# Editing a minibinder against a Streptomyces ATP-binding protein

The target was an ATP-binding protein from Streptomyces yangpuensis, possibly a single domain of it.

Target sequence: MPVSRQQRFPQARASVRAARQFAGDALAEWGVSERRDDIRLCVSELAANAVLHGVPEGREFCVRLSLDEGVLWIEVRDSGPGRPVAERVGPEAQRGRGLWLVTTLADEFHIRGEGVGKSARAGFKTLSG

Starting minibinder: SMLAKDMTLSPIKEGDLVRVDIEIRVEGRVVQSSRQYVPLAEALRIRDEFLAELAESQRRAAEEQARLAAQ

Folding the sequences together gives this model.
Amino acid sequence: MPVSRQQRFPQARASVRAARQFAGDALAEWGVSERRDDIRLCVSELAANAVLHGVPEGREFCVRLSLDEGVLWIEVRDSGPGRPVAERVGPEAQRGRGLWLVTTLADEFHIRGEGVGKSARAGFKTLSG
Amino acid sequence: SMLAKDMTLSPIKEGDLVRVDIEIRVEGRVVQSSRQYVPLAEALRIRDEFLAELAESQRRAAEEQARLAAQ
């Protein structure tokens, strides 16, 4: 059966470490030991990208982890429901340097952009299936 | 008009290739789509180009939002 956990984080450097810890806790809860370090690293990189390029002051980003049919999914959304004027991509929008790592480590990587909203998803197949 | 851009990268075990899917929609309609099978290095270069174009698109959308909010 699918399971998921999600958490919102403020736009702050401390949130990157908090997101990595959140991922570790979810993986431990679900008994996922395979590729644990790679998954936690990808969460850190996606969270860092959201903090660096994402939401304006007072906004949050959301990290969701899910395990479905043996695939561990990470999703980071950097534009939750909120004020459209406050949803900006910074002037130094990166070419995704940390996203290089995610693409290399994950089995599948998705980027979706619509208007000012952006999400990134990475999938990891596990041994159980 | 609403512009959506999607990219998916899926490594293929055989041949050390990566499947790269790109889709662009305007107001919900697909106006451009492609699927390529390329070596990892090329897939990452395509991804970087896509991300740069997406960032530019989002910068323009944010500037338009700010301009409208100032009226």

Nothing here was measured: every structure and outcome came from computational prediction.

## The paired strands and the neighbouring helix

The first design combined Met7Ile, in the binder's first strand, with Ala69Met, in its helix. Met7 made a backbone hydrogen bond to the target's Ile111, while Ala69 had no lasting contact. The variant was predicted to bind neither more strongly nor more weakly than the start, which remained the running best. Ile7 kept the bond and added packing against Ile111, to no apparent benefit, and Met69 found no steady partner.

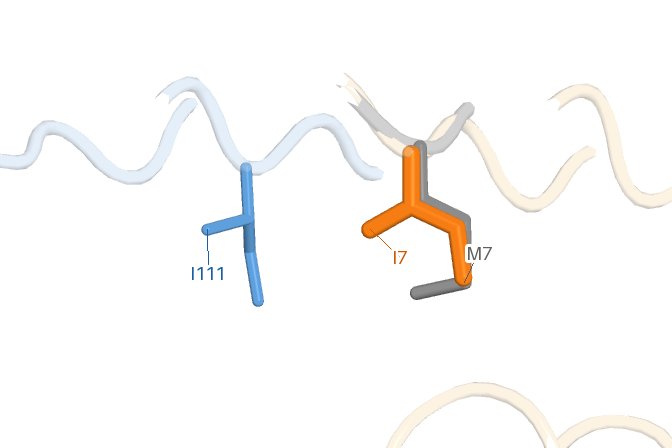
Met7Ile beside the target's Ile111, with the old side chain gray, the new one orange and the target residue blue. Dashes in these pictures mark polar contacts in a single prediction; the discussion ignores those that don't recur across predictions.

Met7Ala shortened the same side chain opposite the target's Ile111. Predicted recognition of the target was far poorer than in the running best, and no reliable pose emerged. Alanine can make the same backbone bond, so the position probably needed more bulk or a stronger tendency to form a strand.

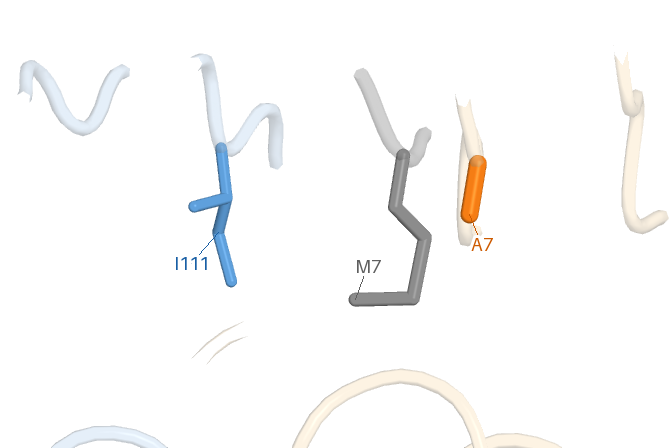
Met7Ala, laid onto the earlier design's pose, beside the target's Ile111.

Leu54Tyr and Arg59Asn changed the helix, where Leu54 rested against the target's Gly113 and Lys118 and Arg59 had no steady partner. This design was modelled as a far worse binder than the running best and could not be placed with confidence. Tyrosine may have crowded the interface, although neither edit was tested alone.

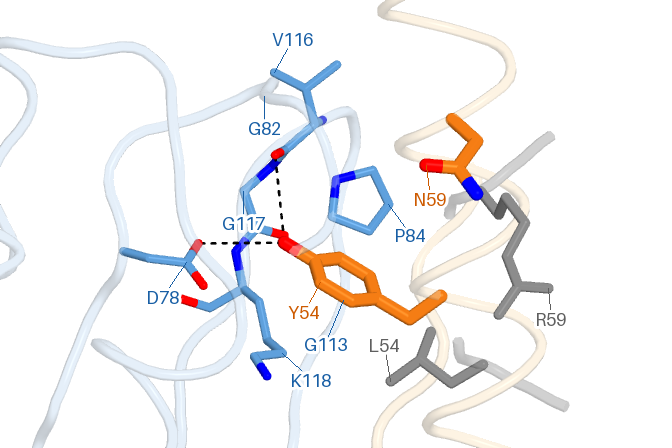
Leu54Tyr and Arg59Asn, with target residues including Gly113, Val116 and Lys118.

Asp6Tyr came with Leu9Val. Asp6 formed a salt bridge with the target's Arg112, while Leu9 touched the target's Thr103 and paired with its Phe109 backbone. Built from the running best, the variant was predicted to be much the weaker binder. Its pose was unresolved, and the lost charge, the shorter reach of valine or both could have been responsible.

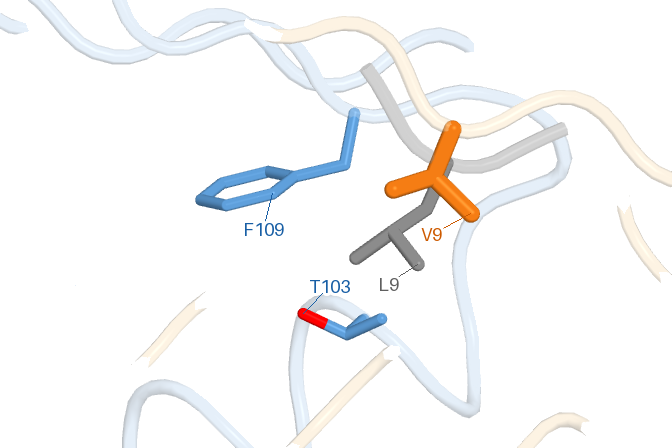
Leu9Val beside the target's Thr103 and Phe109.

Lys5Asp reversed the charge of a strand residue whose backbone bonded to the target's Gly113. Computed recognition was far poorer than in the running best, with no dependable pose. Aspartate is a poor strand former and might also have repelled the target's nearby Glu114.

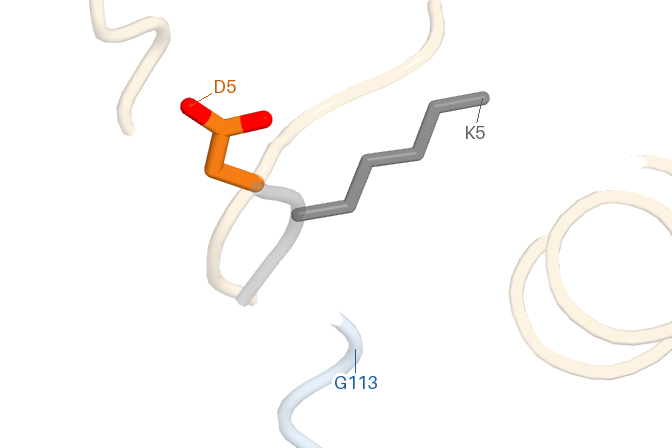
Lys5Asp, laid onto the earlier design's pose, beside the target's Gly113.

Asp6Phe, on its own, replaced the salt-bridge partner of the target's Arg112. The design was predicted to be a worse binder than the running best. Its placement was uncertain, but the result suggested that an aromatic ring could not stand in for the charge pair in this arrangement.

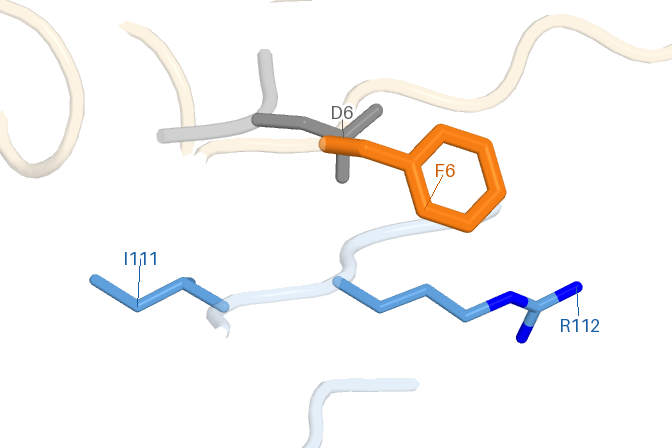
Asp6Phe beside the target's Ile111 and Arg112.

## Further along the strand and helix

Pro11Leu changed a strand residue that only grazed the target's Ala106 and Asp107. The variant was predicted to be by far the stronger binder and became the running best. Leu11 lay against the target's Thr103 and Phe109 and made a backbone hydrogen bond with the latter.

The strand pairing also slid by two residues. The binder's Leu9 now paired with the target's Ile111, and Met7 with the target's Gly113, displacing Lys5. The binder's Met2 and Ala4 left the target's Glu114, which now had the like-charged Asp6 nearby. Proline lacks a backbone amide hydrogen and tends to interrupt strands, so leucine probably both allowed pairing here and supplied a hydrophobic anchor.

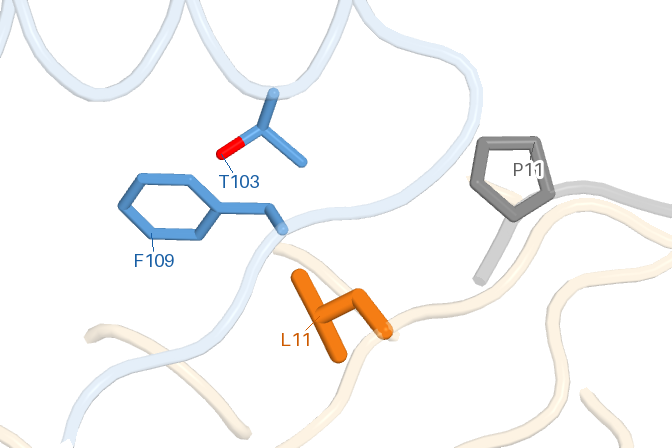
Pro11Leu beside the target's Thr103 and Phe109, with the old binder laid onto the new pose.

With Leu11 carried forward, Leu9Ile altered a residue that both paired with and leaned on the target's Ile111. Predicted recognition was about equal to that of the running best. Ile9 kept both interactions, which probably explained the tolerance, although Leu11 lost its packing against the target's Phe109, and the binder's Phe50 lost touch with Ile111.

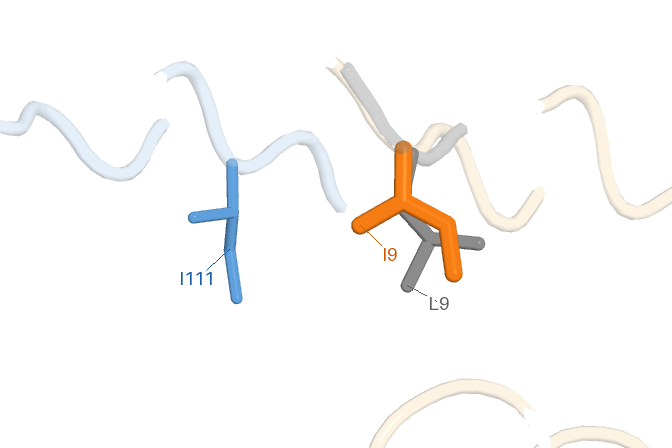
Leu9Ile beside the target's Ile111.

Lys13Ile and Gln58Val replaced two polar residues. In the strand, Lys13 touched the target's Thr104, hydrogen-bonded to its backbone at Thr104 and Ala106, and paired with its Asp107. In the helix, Gln58 touched the target's Val116 and bonded to its backbone from Gly115 to Gly117. The design was modelled as a far worse binder than the running best.

Ile13 still paired with the target's Asp107 and now packed against it, Val58 touched the target's Val116 and Lys118, and the binder's Ala61 reached the target's Gly115. Neither new side chain could form hydrogen bonds, however. The added packing apparently failed to make up for them, though each edit's share of the loss was unknown.

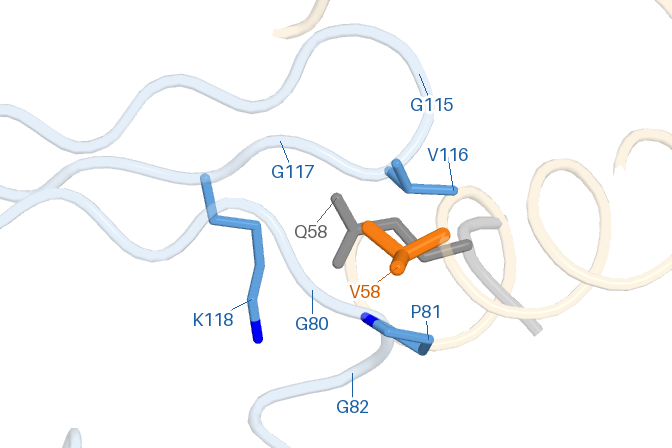
Gln58Val, with target residues including Gly115, Val116, Gly117 and Lys118.

Leu11Gln was paired with Ala62Tyr. Leu11 lay on the target's Thr103 and Phe109, while Ala62, in the helix, just brushed its Val116. Against the running best, this variant was predicted to be the weaker binder. Gln11 bonded to the target's backbone at Thr103, Thr104 and Ala106 and paired with Asp107 instead of Phe109, while Tyr62 reached the target's Pro81. Losing the hydrophobic anchor was a plausible cause, but the tyrosine could also have contributed.

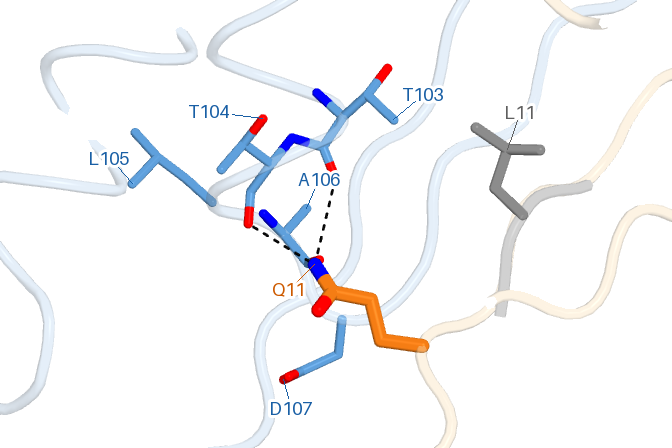
Leu11Gln near target residues Thr103 to Asp107, with the old binder laid onto the new pose.

## Around the target's Ile111 and Glu114

Thr8Val changed a strand residue in only faint contact with the target's Ile111 and Arg112. Computed recognition roughly matched that of the running best. Val8 packed against Arg112, while the binder's Leu9 lost its packing against Ile111. Threonine and valine share a branched shape that suits strands, which may explain the similar result.

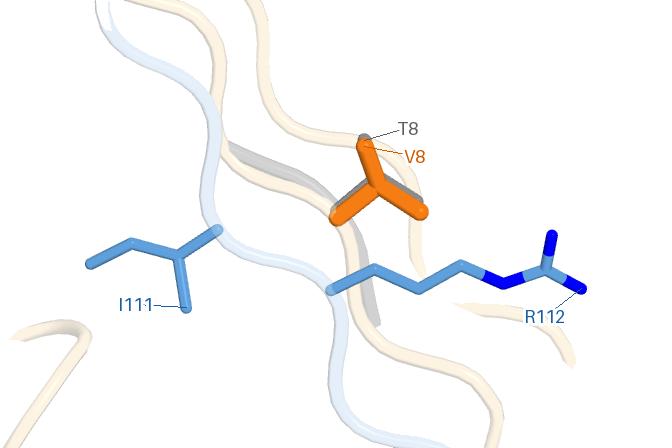
Thr8Val beside the target's Ile111 and Arg112.

Leu51Met altered a helix residue resting on the target's Val85 and Ile111. The design was expected to be about as good a binder as the running best. Met51 retained only Ile111, and the binder's Leu9 again lost its packing there. A flexible hydrophobic side chain seemed an adequate substitute.

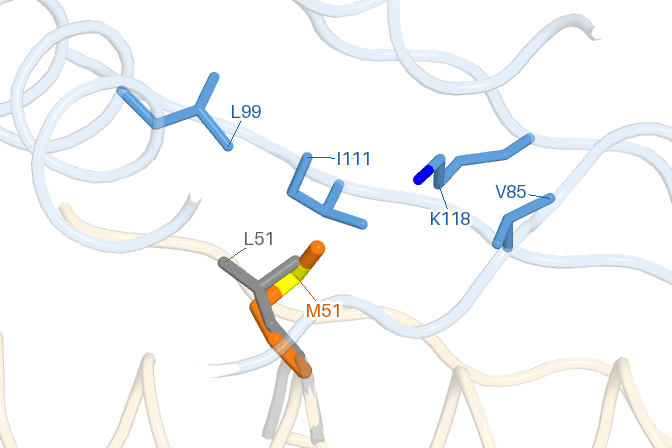
Leu51Met among the target's Val85, Leu99, Ile111 and Lys118.

Asp6Asn removed the negative charge lying near the target's Glu114. The variant was predicted to bind neither appreciably more strongly nor more weakly than the running best. Asn6 only skimmed the target's Gly113 and Glu114. With the strand shifted, the charge appeared dispensable, yet relieving the repulsion brought no clear gain.

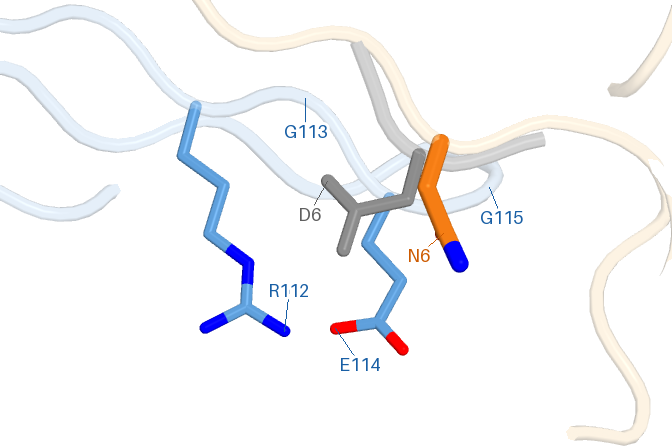
Asp6Asn near target residues Arg112 to Gly115.

## The target's helix and the ends of the binder's strand

Lys13Tyr replaced the side chain that bonded to the target's backbone at Thr104 and Ala106, where a helix ends. Predicted recognition was poorer than in the running best. Tyr13 stayed paired with the target's Asp107 but traded those bonds for packing on its Thr103 and a bond to that residue's backbone. Lysine's flexible, positive side chain probably suited the exposed carbonyls of a helix end, a reading also consistent with the design containing Ile13.

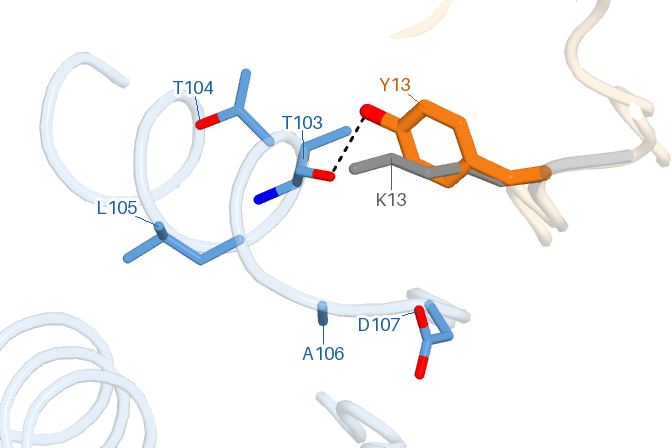
Lys13Tyr near target residues Thr103 to Asp107.

Asp6Val came with Arg47Leu. Asp6 sat near the target's Glu114, while Arg47, in the binder's helix, touched the target's Leu99 and Phe109 and hydrogen-bonded to its Thr103 and Leu99 backbone. The design was predicted to be a better binder than the running best, and both edits were carried forward.

Val6 packed against the target's Arg112 and Glu114, and Leu47 against its Leu99. The binder's Leu51 also reached Leu99, and Asp48 regained the hydrogen bond and packing it had made with the target's Trp100 at the start. Some contacts of the binder's Leu9, Leu54 and Gln58 were lost. A better fit against the target's helix, a strand-favoring valine or both may have produced the gain.

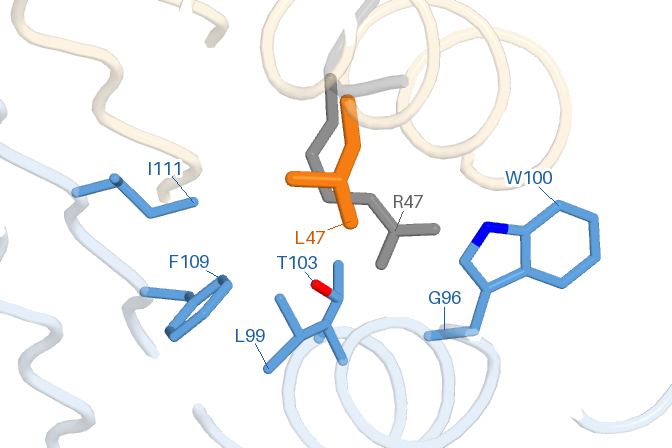
Arg47Leu, with target residues including Leu99, Trp100, Thr103 and Phe109.

Met7Phe put a ring on the residue now paired with the target's Gly113. Built from the running best, the variant was predicted to bind about as strongly, and the edit was not kept. Phe7 preserved the backbone bond, and the binder's Leu9, Leu54 and Gln58 recovered contacts with the target's Ile111, Gly113 and Gly115, respectively. Those contacts seemed to count for little, and position 7 again tolerated a large hydrophobic residue.

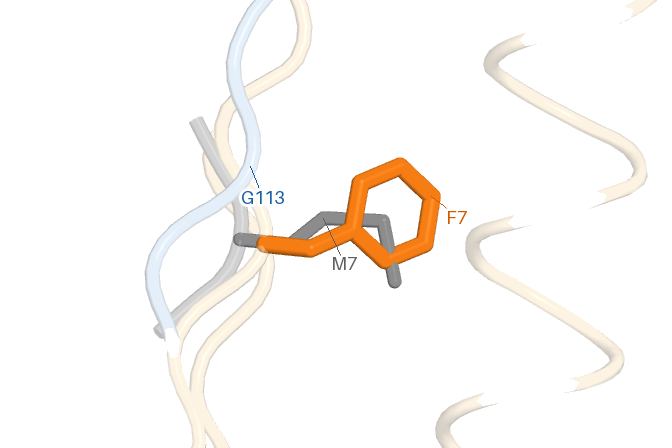
Met7Phe beside the target's Gly113.

## The whole interface

The best design overall carried Asp6Val, Pro11Leu and Arg47Leu. It had a confidently modelled interface and was predicted to bind far better than the start.

Final sequence: SMLAKVMTLSLIKEGDLVRVDIEIRVEGRVVQSSRQYVPLAEALRILDEFLAELAESQRRAAEEQARLAAQ

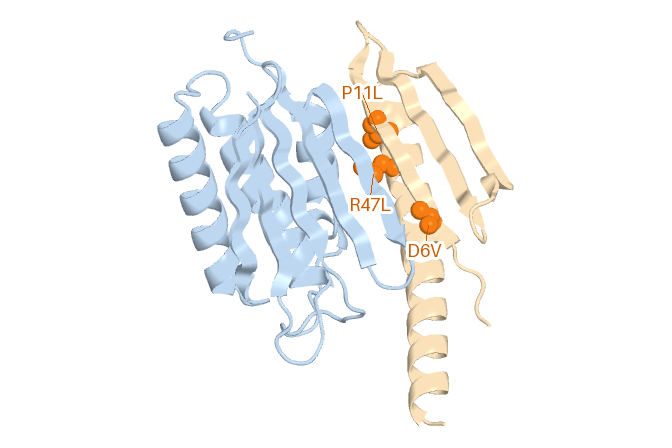
The final complex, with the target pale blue, the binder pale orange and the side chains that differ from the start as orange spheres.

The predictions favored a binder strand paired through positions 7, 9, 11 and 13 with the target's Gly113, Ile111, Phe109 and Asp107. Leucine at 11 gave the largest gain, and lysine was preferred at 13. Position 7 suited a sizeable hydrophobic residue, and 9 accepted leucine or isoleucine.

On the binder's helix, the favored design presented hydrophobic side chains at 44, 47, 50, 51 and 54, with Asp48 bonding to the target's Trp100 and Gln58 to its backbone at Val116 and Gly117. Leu47 and Val6 were supported only as a pair.

The predictions argued against proline at 11 and tyrosine at 13 and, in the original strand pairing, against aspartate at 5, phenylalanine at 6 and alanine at 7. Combined edits also cautioned, less directly, against valine at 9, glutamine at 11, tyrosine at 54, and exchanging the hydrogen-bonding side chains at 13 and 58 for hydrophobic ones.